# Swaps in a minibinder against a Flavobacteriaceae toxin

The target is a toxin from Flavobacteriaceae, possibly a single domain of it.

Target sequence: MTYTLSLLARNDLSNIWEFTLEHWSSDQADKYIREIIEAIEKLCDNPQSGVDYSMVREGYGGIKVKSHMVFYRNAEGNKILIIRCATPKNGCQKQVGQITKFK

Starting binder: MSPEARRVVERFRRALEVVDELDERGEIEKAQAFADSELNEAFAPFAGYSERHYGSIERFLRALQ

Structure prediction before any mutation:
Amino acid sequence: MTYTLSLLARNDLSNIWEFTLEHWSSDQADKYIREIIEAIEKLCDNPQSGVDYSMVREGYGGIKVKSHMVFYRNAEGNKILIIRCATPKNGCQKQVGQITKFK
Amino acid sequence: MSPEARRVVERFRRALEVVDELDERGEIEKAQAFADSELNEAFAPFAGYSERHYGSIERFLRALQ
């Protein structure tokens, strides 16, 4: 299987990179994006590793990468379409709560 | 399934349907605006309900199966 990043997902990754850069470093930002991409590639190699979201909407799945959830769906041609890479709740502010203290 | 569980799941499902429809029509700016607003607003109660009642989204999803 292969994957495609939607425009929404690409924008999400850019925002994650910028946020991580602002709060840590360019090395940490690059590492985190690489971790997300590696997780997606692993999903392509083993599609059963994803969490099944079909009870919400048929064809959707998810994988967790640290503080973010990667939402995806199956697409034609044995492809996975990455829909979003987003935080699942306001609790992700707690995952960066050290940052609010830092200011 | 409780009425609150049904509401949060159905709201999130409908938001995903809207994103899919906008993407299929090539309306990328509208899809992104919807995802940054309505989809996030639908996801937050779903995630919150999952955490409060099941401890995680994964546990809630398993309970729905």

Every structure and effect reported here is a computed prediction, not a measurement.

## The second helix and its neighbours

The first candidate is D36T+L39V+F46Y. Binder Asp36 forms a salt bridge with target Arg84, which Leu39 grazes, and Phe46 rests on target Val56. Predicted binding drops steeply. No reliable pose emerges, so the contacts cannot single out a cause.

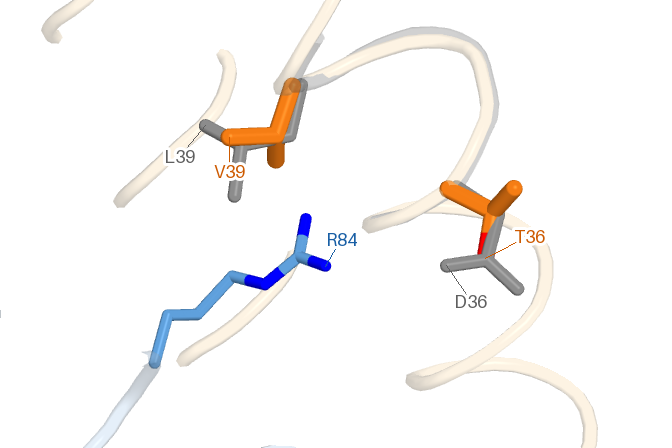
D36T and L39V near target Arg84, overlaid on the parent's pose, with old side chains gray, new ones orange and target residues blue. In every panel, a dashed line is a polar contact in that particular model; a bond that most other predictions lack is treated as absent in the text.

In V9P+F12L, binder Val9 brushes target Met55 and Val56, while Phe12 lies against target Tyr53, Val56 and Phe71. This binder is predicted to bind far worse. The model cannot place it with confidence; proline may disrupt the first helix, and leucine may underfill the hydrophobic patch.

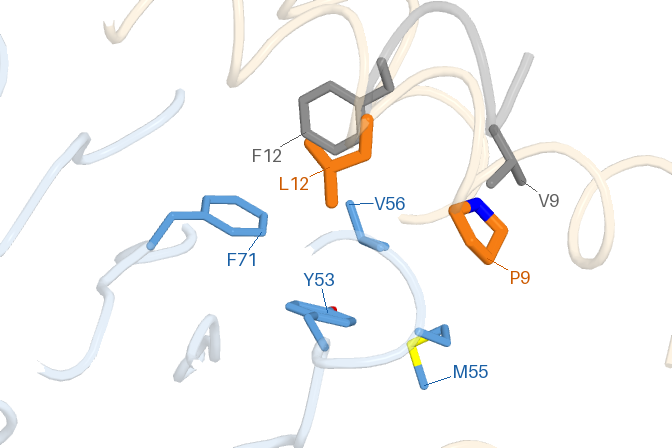
F12L and V9P with target Tyr53, Met55, Val56 and Phe71.

L16F+E58W+Q65E changes binder Leu16, which sits on target Arg57 and Tyr60; Glu58, on target Val51; and Gln65, which touches target Met55 and hydrogen-bonds to Asp52. Affinity is expected to fall sharply. The pose is uncertain, though crowding by the larger rings or repulsion between Glu65 and target Asp52 could contribute.

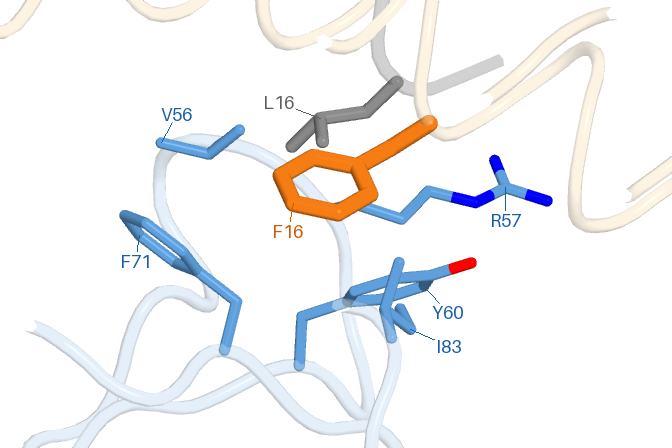
L16F with target Val56, Arg57, Tyr60, Phe71 and Ile83.

L16G+E17W replaces the same leucine and binder Glu17, a salt-bridge partner of target Arg57. Modelled binding weakens greatly, and no dependable pose remains. Glycine removes a packing side chain and tends to loosen helices, while tryptophan cannot pair charges with arginine.

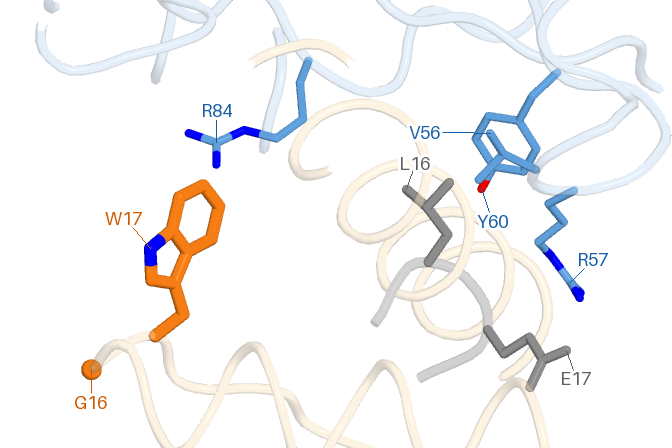
E17W and L16G on the parent's pose, with target Val56, Arg57, Tyr60 and Arg84.

F46S alone replaces the binder ring resting on target Val56. The candidate is predicted to bind far less strongly than the parent sequence. It has no convincing pose, suggesting that the ring supports the interface, the binder's own fold, or both.

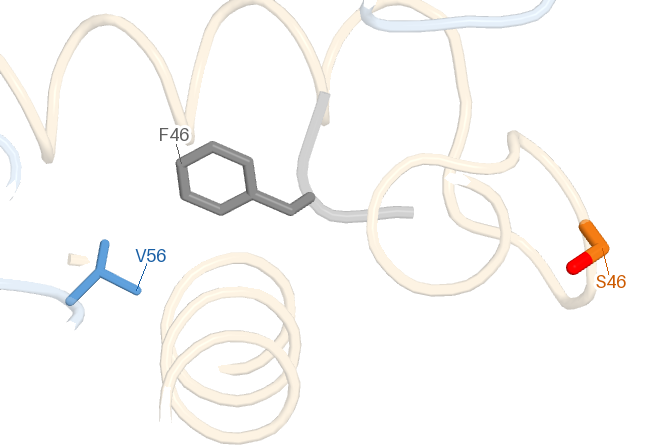
F46S on the parent's pose, beside target Val56.

## Around target Arg57, Arg73 and Arg84

In D20E+F43Y, binder Asp20 bridges target Arg57 and Arg73 and hydrogen-bonds to Tyr60, while Phe43 contacts target Phe71 and Pro88. The pair is a predicted gain and becomes the parent sequence. Glu20 keeps those polar links and now packs against target Arg73, perhaps through its longer reach, and Tyr43 retains target Phe71. Neither swap can be credited alone.

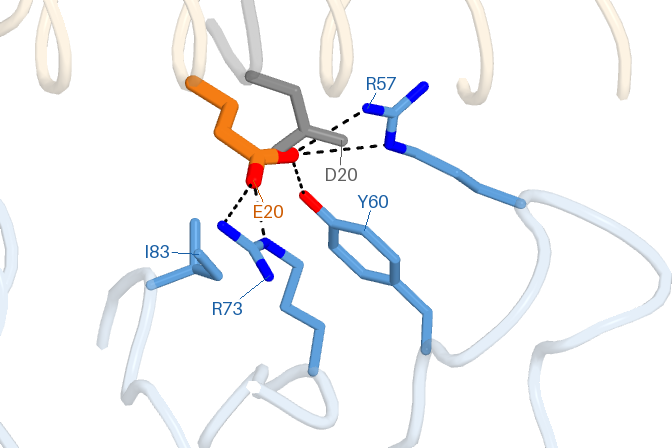
D20E with target Arg57, Tyr60, Arg73 and Ile83.

F12V+L39E+N40T alters binder Phe12 on its hydrophobic patch, Leu39 at the edge of target Arg84, and Asn40, hydrogen-bonded to that arginine. The binder is expected to bind much worse. Val12 reaches only target Val56, and Thr40 shifts to target Asn90. Glu39 gains a salt bridge to target Arg84 while Asp36 loses its own, so the new charge probably offers little to offset the lost packing.

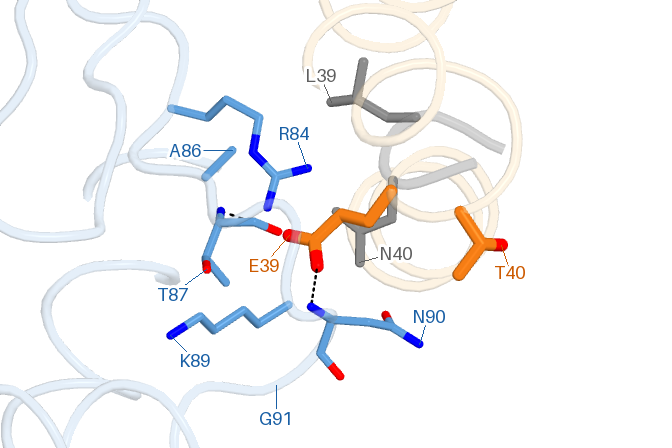
L39E and N40T near target Arg84 and Asn90, with the old binder overlaid on the new pose.

D36N+L64H changes binder Asp36, paired with target Arg84, and Leu64, against target Met55. Predicted affinity rises, and both swaps carry forward. Asn36 hydrogen-bonds to the arginine, so a charge here appears dispensable. His64 stays on target Met55, joined by binder Phe60 and Leu61; fuller cover of that methionine may explain the gain.

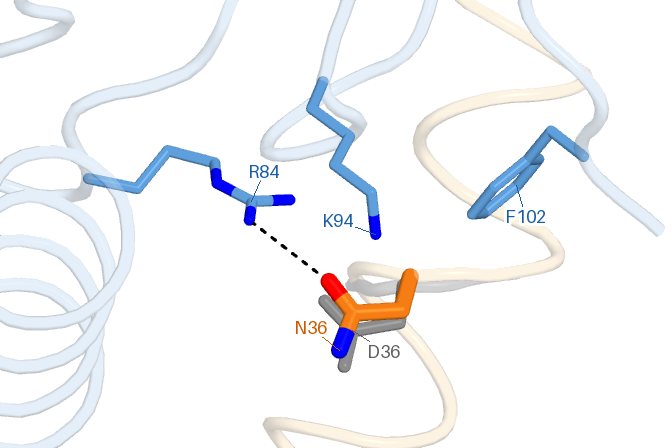
D36N with target Arg84, Lys94 and Phe102.

## Around target Tyr53, Met55 and Val56

F12L+R13Y swaps binder Phe12 and its neighbour Arg13, which lies on target Val56 and Arg57. Computed binding weakens greatly. Tyr13 keeps both contacts and adds a hydrogen bond to target Arg57, but Leu12 loses target Tyr53 and Phe71. The missing aromatic ring is the likelier cause.

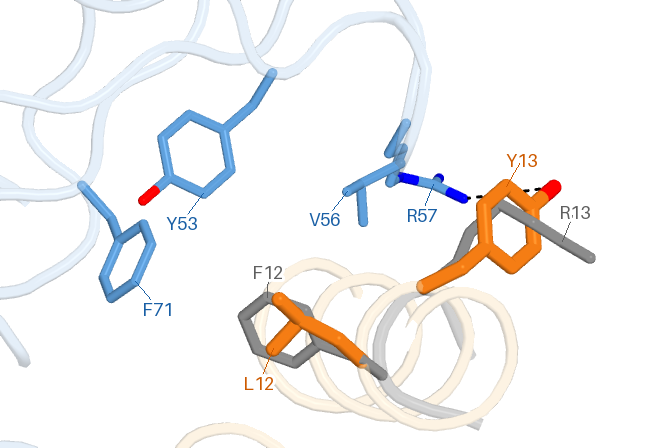
R13Y and F12L with target Tyr53, Val56, Arg57 and Phe71.

P45E replaces a proline in the binder's second helix that has no lasting target contact. The candidate is predicted to bind more strongly and becomes the parent sequence. Glu45 also stays clear of the target, but binder Phe46 gains target Met55 while Glu58 leaves target Val51. Removing proline may let the helix settle more favorably.

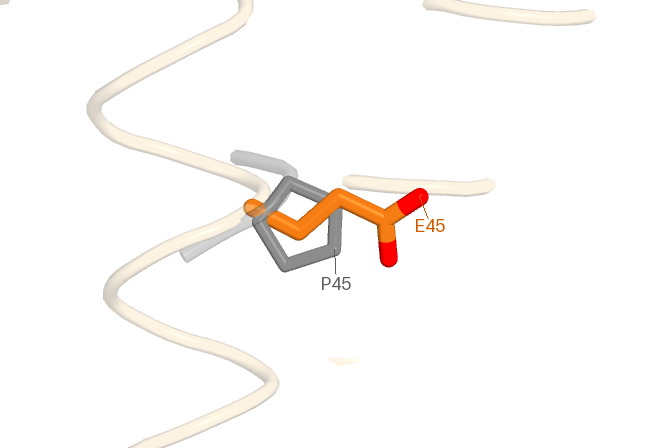
P45E, with no target residue close enough to draw.

In L16I+F46L, binder Leu16 touches target Tyr60, and Phe46 spans target Tyr53, Met55 and Val56. The pair is a predicted loss. Ile16 keeps its contact, whereas Leu46 holds none steadily, suggesting that leucine is too short to replace the ring.

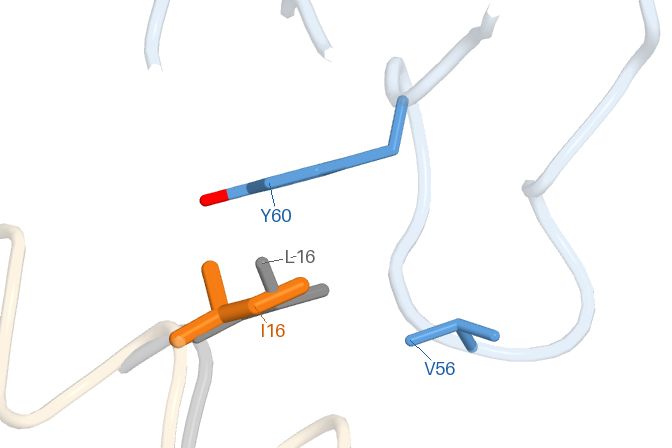
L16I with target Val56 and Tyr60.

R13H+L39A+R52K changes binder Arg13, which packs on target Val56 and Arg57 and hydrogen-bonds to the Val56 backbone; Leu39, grazing target Arg84; and Arg52, which has no steady contact. The binder is predicted to bind better, and all three carry forward. His13 preserves arginine's contacts, perhaps with less repulsion from target Arg57. Binder Leu16, Val19 and Tyr43 pick up target Arg57, Leu8 and Ala86 respectively, while other contacts lapse. No single swap explains the gain.

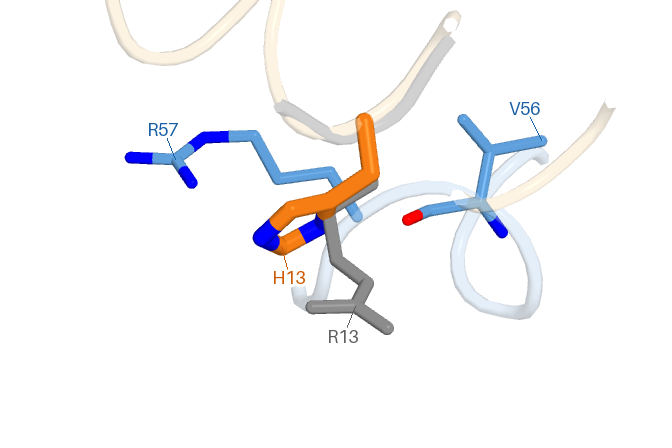
R13H with target Val56 and Arg57.

## The arginine pair and the Pro88 loop

E20K+Y43Q replaces binder Glu20, which bridges target Arg57 and Arg73, and Tyr43, now spread over target Met69, Phe71, Ala86, Thr87 and Pro88. Affinity is expected to fall steeply. Lys20 puts positive charge beside target Arg57, a likely penalty. Gln43 hydrogen-bonds to the target Thr87 backbone but covers less of the patch.

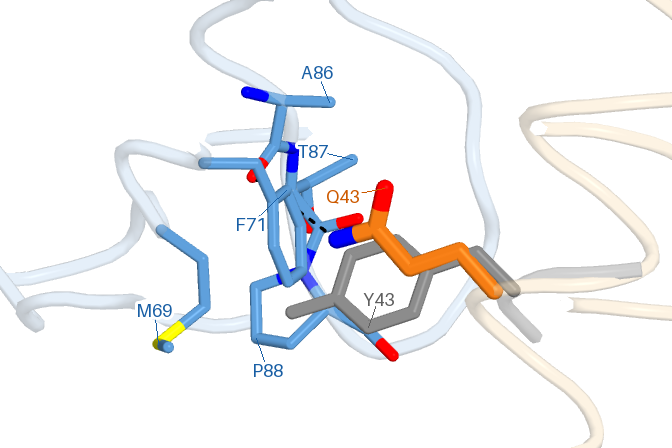
Y43Q with target Met69, Phe71, Ala86, Thr87 and Pro88.

A47W enlarges a binder residue resting on target Pro88. Predicted binding holds about steady, and the parent sequence stays. Trp47 also reaches target Lys89, so this edge seems to accept bulk without rewarding it.

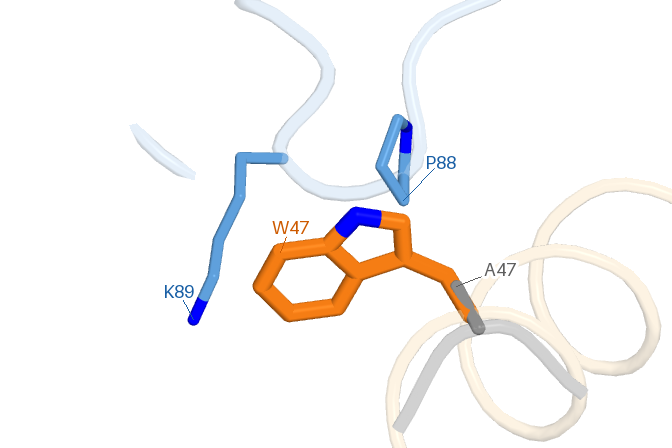
A47W with target Pro88 and Lys89.

E17A+E20H+F60L changes both binder glutamates paired with target Arg57, plus Phe60 on target Met55. The candidate is predicted to bind far less strongly. His20 hydrogen-bonds to target Arg73, but the salt bridges from both positions vanish, and Ala17 and Leu60 only skim their partners. Lost charge pairing probably compounds the thinner packing.

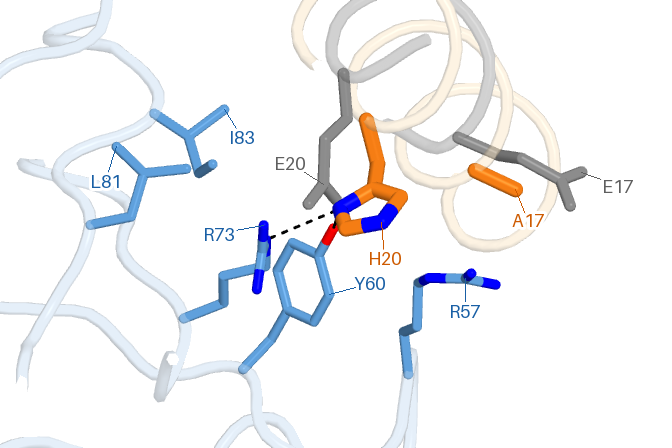
E20H and E17A with target Arg57, Tyr60, Arg73, Leu81 and Ile83.

## Aromatic and acidic contacts along the binder

F12S+F60Y alters the binder rings on the target's Tyr53, Val56 and Phe71 patch and on its Met55. This is a large predicted loss, with no trustworthy pose. Serine's small polar side chain is the likelier problem, in line with the other Phe12 replacements.

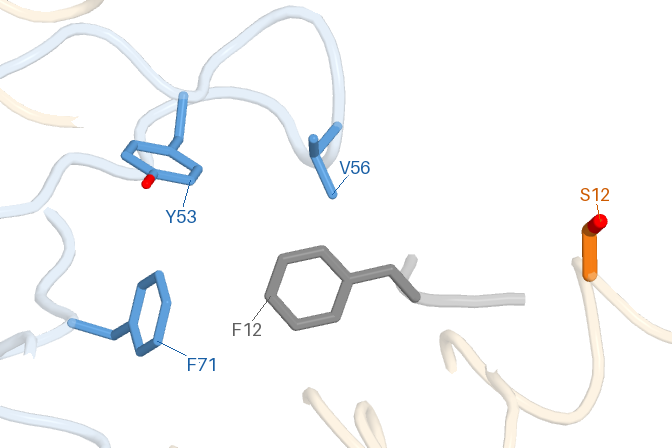
F12S on the parent's pose, with target Tyr53, Val56 and Phe71.

E17D+E20I+N40Y changes the two arginine-bound binder glutamates and Asn40, hydrogen-bonded to target Arg84. The binder is predicted to bind much worse. Asp17 keeps its salt bridge, but Ile20 merely packs on target Tyr60 and Ile83, and Tyr40 only brushes target Arg84 and the nearby loop. Hydrophobic contact seems a poor substitute for the lost polar links.

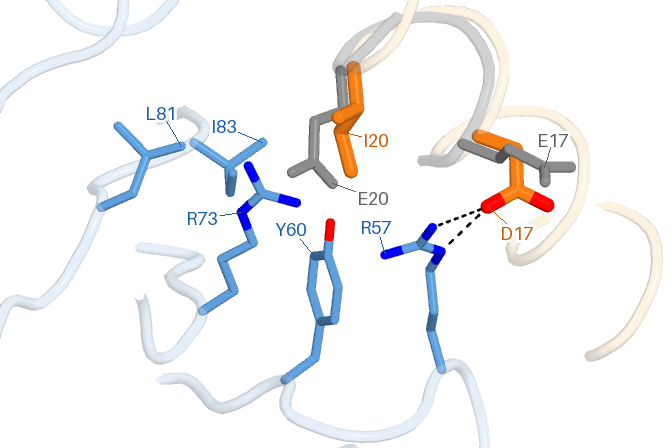
E20I and E17D with target Arg57, Tyr60, Arg73, Leu81 and Ile83.

E20K+D23V+F60E replaces binder Glu20 at the arginine pair, Phe60 on target Met55, and Asp23, which hydrogen-bonds to the backbone of target Leu7 and Leu8. Expected affinity falls sharply, and the pose is unresolved. Charge reversal, lost backbone bonds and an acid against methionine could each contribute.

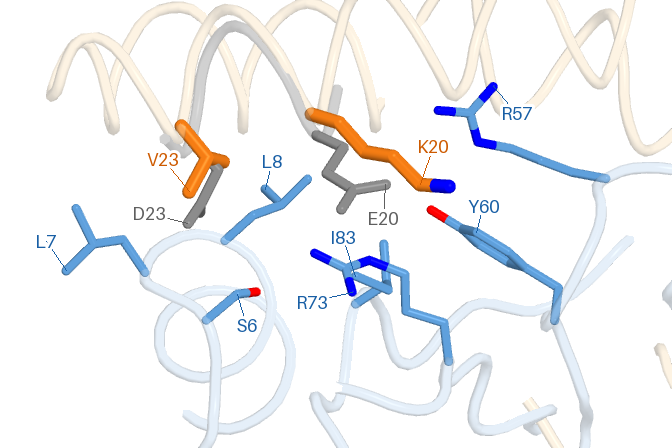
E20K and D23V on the parent's pose, with target Ser6, Leu7, Leu8, Arg57, Tyr60, Arg73 and Ile83.

## What the target wants from a binder

The best design carries R13H+D20E+D36N+L39A+F43Y+P45E+R52K+L64H. It has a confidently modelled interface and is predicted to bind far better than the start.

Final binder: MSPEARRVVERFHRALEVVEELDERGEIEKAQAFANSEANEAYAEFAGYSEKHYGSIERFLRAHQ

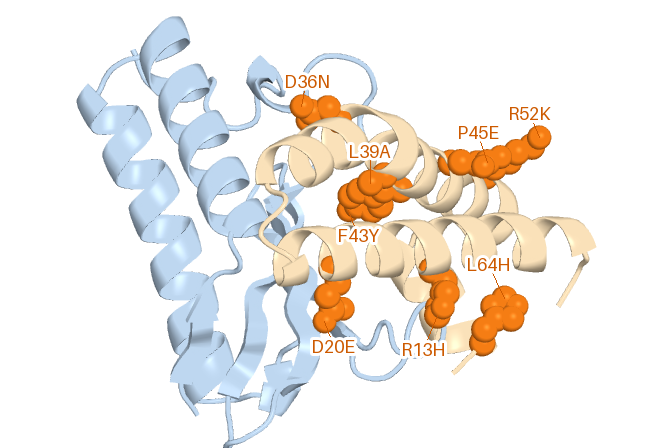
The final complex, with the target pale blue, the binder pale orange and changed side chains as orange spheres.

The predictions favor aromatic cover of the target's hydrophobic surface: binder Phe12 on Tyr53, Val56 and Phe71, Phe46 on Tyr53 and Val56, and Tyr43 between Phe71 and Pro88. Binder Phe60, Leu61 and His64 gather around target Met55, and Leu16 suits target Arg57 and Tyr60.

They also favor acids at binder positions 17 and 20, facing target Arg57 and, for Glu20, Arg73. Binder Asp23 holds the target backbone at Leu7 and Leu8, while neutral Asn40 serves target Arg84. Glutamate is preferred over proline at binder position 45, and extra bulk at 47 brings no clear benefit.

The predictions argue against replacing binder Phe12 or Phe46 with smaller residues, removing or reversing the charge at position 20, and putting proline or glycine into the first helix. Most of these lessons come from combined swaps; only F46S, P45E and A47W isolate one position.